The target is a transcriptional repressor from Dadabacteria bacterium, or possibly one domain of it: MEICRPRRTFADFVEACREAGLSPTPQREVIYSVLAASEDHPTADEVHQRVREVDRRISLATVYRNLRLFADAGLIEEVATGGNFARYDANQATHYHLVCKRCGSVADVAADVLPDVGNVRRVVEGFEVQDLKVNLLGLCAACRAASEA

The starting binder is an antibody Fv: VH: EVQLQESGPSLVKPSQTLSLTCSVTGDSDTSYYRSWIRKFPGNKLEYMGYISYSGNTLYHPSLKSRISITRDTSKNQYYLQLNSVTTEDTATYYCASLQQGVWGAGTTVTVSS VL: DIVLTQSPATLSVTPGDSVSLSCRASQSVIIALHWYQQKSHESPRLLIKYAKVLLSGIPSRFSGSGSGTDFTLSINSVETEDFGMYFCQQQLQELYTFGGGTKLEIK

A model of the two together, with the target as the first chain:
Amino acid sequence: MEICRPRRTFADFVEACREAGLSPTPQREVIYSVLAASEDHPTADEVHQRVREVDRRISLATVYRNLRLFADAGLIEEVATGGNFARYDANQATHYHLVCKRCGSVADVAADVLPDVGNVRRVVEGFEVQDLKVNLLGLCAACRAASEA
Amino acid sequence: EVQLQESGPSLVKPSQTLSLTCSVTGDSDTSYYRSWIRKFPGNKLEYMGYISYSGNTLYHPSLKSRISITRDTSKNQYYLQLNSVTTEDTATYYCASLQQGVWGAGTTVTVSS
Amino acid sequence: DIVLTQSPATLSVTPGDSVSLSCRASQSVIIALHWYQQKSHESPRLLIKYAKVLLSGIPSRFSGSGSGTDFTLSINSVETEDFGMYFCQQQLQELYTFGGGTKLEIK
């Protein structure tokens, strides 16, 4: 499956923190950089494992708290997976997610797969639409293969 | 241990298509990008683009009209196709998984009449 | 795109000298800046990730520092095996980019 994807883009971290009333502390720089450099959609625990490679003093609780602060501030997206653990995405470019209902895996898909949905912001009269999130729910190839066995 | 290895022609004529294969071993599945990078004579590195697990691609803007990166997950391979090559495409081509810190050995491709 | 500018382009030193290589980003990459060494006829080798984290097996004479836009790779007491090309690379924003490189050569 070949899908043309928009570029991954990321917030100006210092400016975004300032706008959200968050100090861009060294710990927050580490957590955000690790997430932003991640090519997958990690859970908080996976982010923590990678963060410990940079600074072993940063706890899982600190990582989780800051991921929630970043998500609340709009610097990152928390992707609901239907399971016990959310996954995180620092990509600011418009895109959608494929979410496996069984294993919780997350993959990106280009927004142009659903072009009419992208125009909802302009057709909702009298309502100021500020954001659009789209998750396509189903079963990944691995989970489909497992259920067919 | 993940290993990457490039294969393909060492000589391509101008205006033809350069096609390279990257074979991945020691990694049955990954969320990591599979990248192509090239090094020009003069030691300049250029990130050409990637393909992700989900098949998403991103290409260097200067190559966008003539580059294609594809994959075959059943063979654990991914591919570079660069159309309409010129002598300025002469370079050593690497496949890499940058988040894993793994590079192939590189293959030198000369574009010449 | 984030442009990475490395300086100097060439650095000629005698074994035993200590050196610093500069990488400047056109916009902040926070700490998502990595350093590679490439010797003749070899693939690039990752030395330092996230500005300062030395990979396993890399000699302790290598160190990295910086954040934001200004980064430095330092080699304390250069050894003959250290000569070659050094590249910085950012992994914050796609398209990923490399610096132009610094050639470390024997004086």

Binder residues carry H: for the heavy chain or L: for the light, numbered sequentially along each; target residues have no prefix. The light chain lies against a helical surface that includes F13, E29 to A37, E53 and V54. The heavy chain meets the loop residue E39 and the strand backbone at D108. All structures and effects described here come from computational prediction, evaluated at the interface rather than measured.

## Step 1: H:31, H:99 and L:91

Together, H:S31D, H:Q99H and L:Q91S are expected to weaken binding greatly. The variant has no reliable pose, so only the original contacts offer clues. H:Q99 in CDR-H3 hydrogen-bonds to the E39 backbone, L:Q91 rests on A37, and H:S31 grazes E39 and D40, where an added carboxylate could be repelled. The starting design remains the baseline.

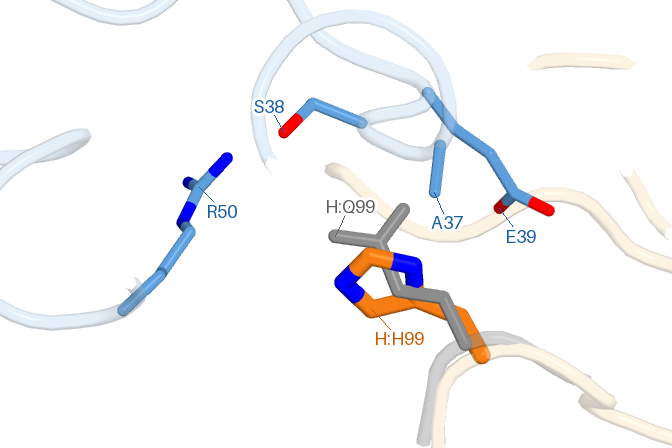
H:Q99H overlaid on the earlier pose near S38, E39 and R50, with the old side chain gray, the new one orange and target residues blue. Here and below, any dashes link polar atoms that lie close in one sampled model; the text counts only contacts that most of the models share.

## Step 2: H:54, L:30, L:49 and L:93

The H:S54L, L:I30W, L:K49N and L:Q93M variant loses much of its predicted affinity and cannot be placed with confidence. It removes the hydroxyl that bonds to the D108 backbone and the lysine that pairs with E53. Tryptophan may also crowd the site that L:I30 occupies against F13, E29 and Y32. L:Q93 has no stable contact to lose. The baseline stands.

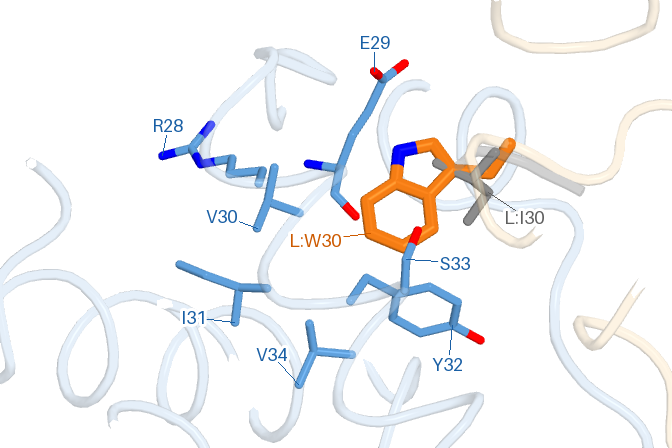
L:I30W overlaid on the earlier pose, beside E29, Y32 and S33.

## Step 3: H:33 and L:91

H:Y33N with L:Q91A is a probable large improvement. Like the tyrosine, H:N33 lies against E39 and bonds to it through its own backbone, so the ring appears dispensable. L:A91 only brushes A36 and A37, and H:S54 loses its bond to D108. These contacts do not explain the gain, although smaller side chains may let the surfaces settle together. This variant becomes the baseline.

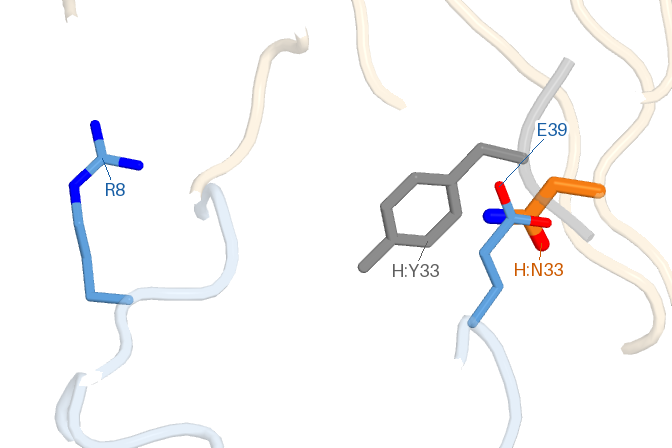
H:Y33N with target residues R8 and E39.

## Step 4: H:54, H:99 and L:30

As a result of H:S54G, H:Q99M and L:I30L, affinity is gained in the prediction. The pose shifts, and H:G54 forms a backbone-to-backbone hydrogen bond with D108, while H:N56 exchanges its bond there for packing on D108 and V109. H:M99 gives up the glutamine's hydrogen bond but extends along S38, E39 and D40. L:L30 trades Y32 for F10, and the L:I31 backbone gains a bond to S33. All three mutations are carried forward, with no way to divide the credit.

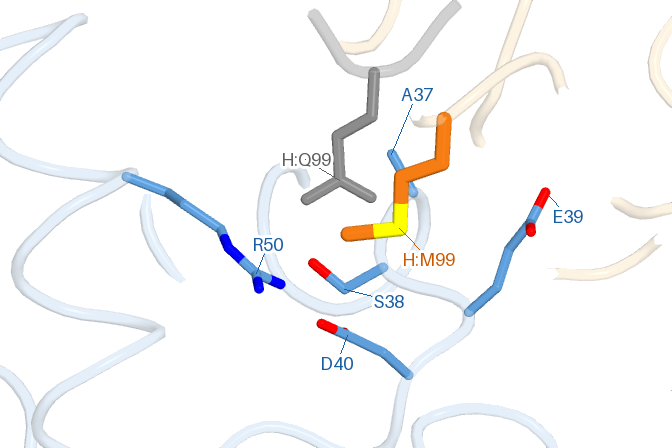
H:Q99M beside S38, E39 and D40.

## Step 5: H:31, L:30 and L:96

H:S31T, L:L30F and L:Y96F are expected to weaken binding sharply. Threonine preserves the contact with D40, but L:F30 loses F13. L:F96 lacks the hydroxyl with which tyrosine bonds to the A36 backbone, and sits only loosely near A36, A37 and E39. The two light-chain mutations are therefore the likelier causes, and the baseline is unchanged.

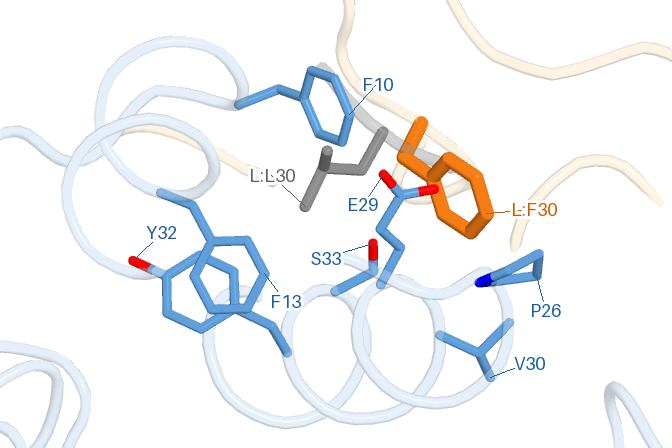
L:L30F among F10, F13, E29 and Y32.

## Step 6: H:33 and L:93

The variant with H:N33S and L:Q93H is predicted to lose affinity. Serine still hydrogen-bonds to E39 but no longer packs against it, and histidine drops the glutamine's contact with T9. In the shifted pose, H:N56 leaves D108 and V109, and H:M99 leaves D40. New heavy-chain bonds to I3 and R5 apparently fail to compensate, so neither mutation is kept.

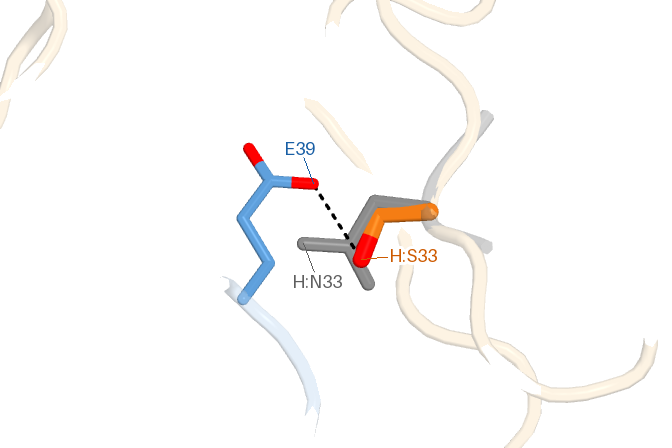
H:N33S near E39, with the old binder overlaid on the new pose.

## Step 7: H:32, H:53, L:91 and L:94

Combining H:Y32L, H:Y53S, L:A91V and L:E94S gives a probable improvement. H:L32 takes over contact with D40 from H:S31, whereas the tyrosine only skims E39. H:S53 lightly touches A107, replacing a ring with no stable partner. Valine keeps the contact with A37, offering its methyl group more nonpolar surface. L:E94S removes a salt bridge to R7, which thus seems nonessential. The four mutations enter the baseline together.

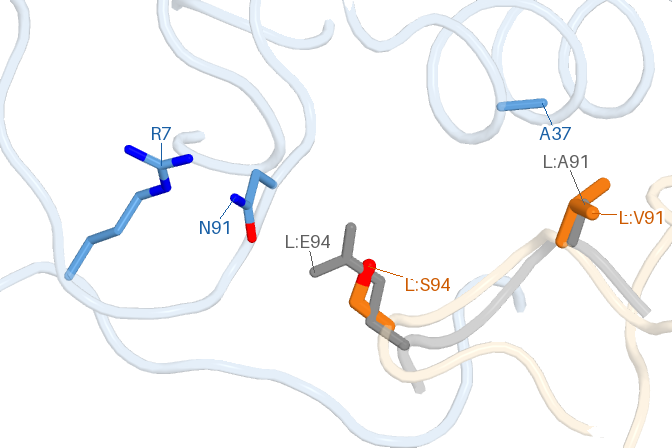
L:A91V and L:E94S with R7, A37 and N91.

## Step 8: H:54 and L:27

With H:G54R and L:Q27S, predicted affinity toward the target is lost. Arginine reaches C140 but forfeits the glycine's backbone bond with D108, and serine seems too short to retain the glutamine's bond to the A11 backbone. H:L32 leaves D40, and H:N33 stops packing on E39. New bonds to the A37 and E39 backbones do not appear to repay these losses, and the baseline holds.

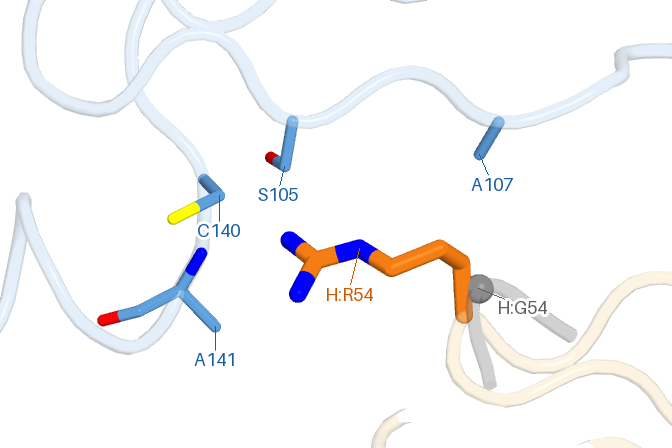
H:G54R near A107 and C140, with the old binder overlaid on the new pose.

## Step 9: L:30 and L:50

L:L30S and L:Y50H are expected to weaken binding substantially. In the current baseline, L:L30 packs against F13, E29 and Y32; serine offers only a hydrogen bond to E29. L:Y50 spans V34, A37 and V54, of which histidine retains only V54. The pose shifts, and bonds to A11 and S33 disappear. Smaller, more polar residues probably cover these largely nonpolar patches poorly, and the pair is discarded.

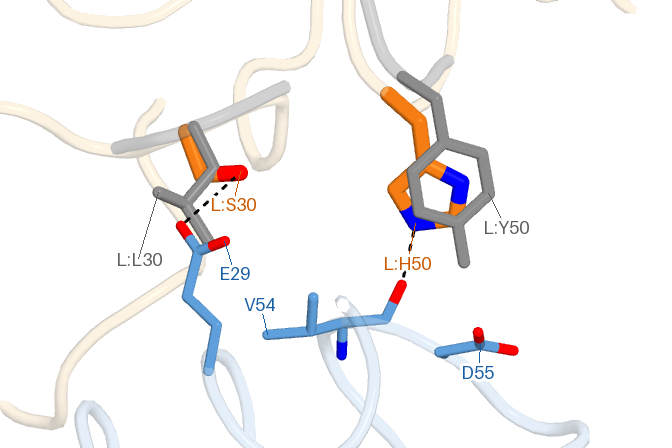
L:L30S and L:Y50H near E29, V54 and D55, with the old binder overlaid on the new pose.

## Step 10: H:54 and L:30

The H:G54V and L:L30Y variant loses affinity in the model. Valine packs on L98 and A107, but both H:54 and H:S52 lose their bonds to the D108 backbone, although H:N56 gains one. Tyrosine keeps the leucine's partners and bonds to the F13 backbone, while L:Q27 loses its bond to A11. As in step 8, a side chain larger than serine at H:54 may hinder the approach to the strand. The baseline is retained.

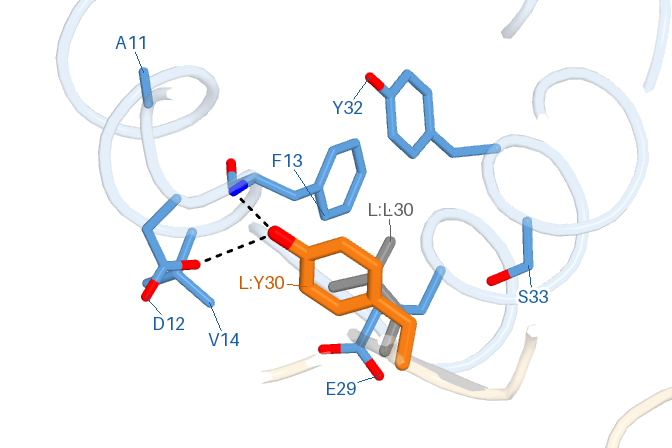
L:L30Y beside F13, E29 and Y32.

## Step 11: H:32, L:53 and L:92

H:L32I, L:V53I and L:L92N amount to a probable impairment. H:I32 loses D40, L:I53 keeps V54 but not E53, and polar L:N92 barely reaches the Y32 that leucine packs against. H:N33 loses its backbone bond to E39, and H:S52 and H:G54 lose theirs to D108. A new salt bridge between H:K64 and D112 is among the gains, but these seem insufficient, and the baseline stays.

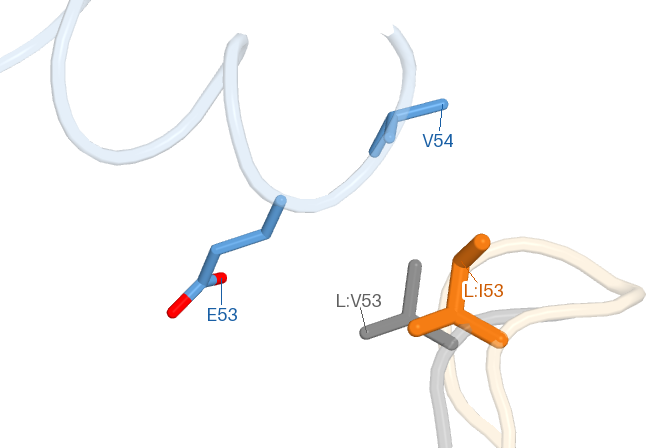
L:V53I beside E53 and V54.

## Step 12: H:53, H:56, L:30 and L:91

As a result of H:S53I, H:N56R, L:L30Y and L:V91I, affinity is predicted to fall. H:I53 packs on A107, H:R56 keeps D108 and V109 but loses A110, and L:I91 still meets A37. L:Y30 adds contact with V14 and a bond to the F10 backbone. However, L:Q27 releases A11, L:A32 leaves S33, and L:Y96 switches from A36 to E39. The added bulk may displace neighboring light-chain contacts. None of the four is kept.

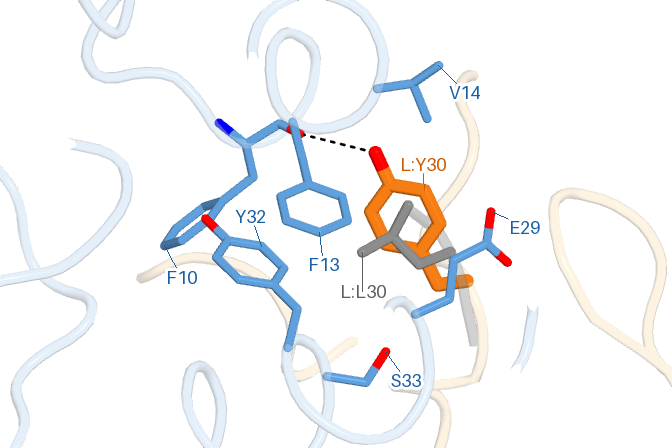
L:L30Y among F10, F13, V14, E29 and Y32.

## Step 13: H:52, H:98, L:30 and L:49

H:S52L, H:L98M, L:L30V and L:K49E are expected to weaken binding severely, and no dependable pose emerges. H:S52L removes a hydroxyl bonded to the D108 backbone, while L:K49E replaces the salt-bridge partner of E53 with a like charge. Valine shortens the side chain facing F13 and Y32, and H:L98 has only a marginal contact with E39 at stake. The causes cannot be separated, and the baseline is unchanged.

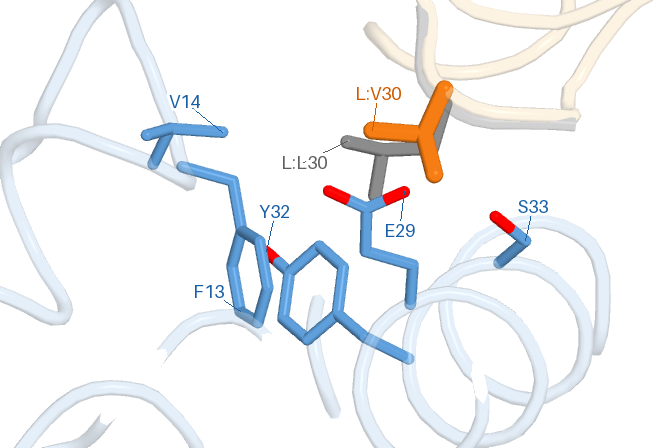
L:L30V overlaid on the earlier pose, near F13, E29 and Y32.

## Step 14: H:53, H:56 and L:50

The H:S53I, H:N56R and L:Y50F variant roughly keeps its predicted affinity. H:I53 only grazes A107, and H:R56 exchanges A110 for H95. L:F50 preserves the packing on V34, A37 and V54 and adds S33, suggesting that the ring matters more than the hydroxyl. The heavy-chain pair also appears in step 12, so that loss more likely stems from L:L30Y or L:V91I, unless L:Y50F masks a cost here. The baseline is not replaced.

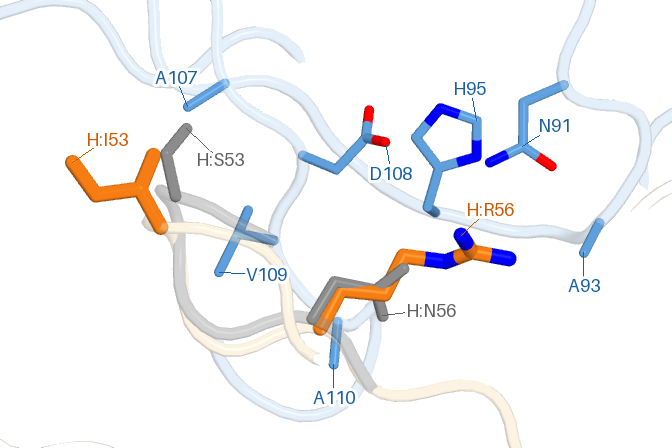
H:N56R and H:S53I near H95, A107, D108 and V109.

## The resulting design

The best design is the baseline from step 7: VH: EVQLQESGPSLVKPSQTLSLTCSVTGDSDTSLNRSWIRKFPGNKLEYMGYISSGGNTLYHPSLKSRISITRDTSKNQYYLQLNSVTTEDTATYYCASLMQGVWGAGTTVTVSS VL: DIVLTQSPATLSVTPGDSVSLSCRASQSVLIALHWYQQKSHESPRLLIKYAKVLLSGIPSRFSGSGSGTDFTLSINSVETEDFGMYFCQQVLQSLYTFGGGTKLEIK

It carries H:Y32L, H:Y33N, H:Y53S, H:S54G, H:Q99M, L:I30L, L:Q91V and L:E94S. Its interface is modelled with confidence, and it is predicted to bind far better than the start.

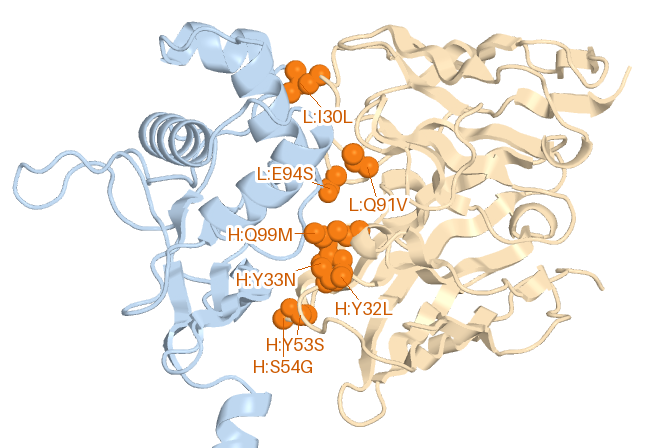
The final complex, with the target pale blue, the binder pale orange and side chains that differ from the start as orange spheres.

Because mutations always arrive in groups, the preferences at individual positions remain inferences. On the helical surface, the predictions favor nonpolar coverage: leucine at L:30 against F13, E29 and Y32, leucine at L:92 against Y32, a six-membered aromatic ring at L:50 over V34, A37 and V54, and a compact valine at L:91 on A37. Around these, they favor L:K49 paired with E53, and L:Q27 and L:Y96 bonded to the backbones of A11 and A36. In the heavy chain, they favor H:L32, H:N33 and H:M99 along the S38 to D40 loop, with serine at H:52 and glycine at H:54 bonding to the D108 backbone.

The predictions disfavor bulky side chains at H:52 and H:54, aromatic or shortened ones at L:30, and acidic ones facing E53 or the E39 and D40 pair. They also count against adding contacts at the edge of the site when the price is the packing and backbone hydrogen bonds already in place.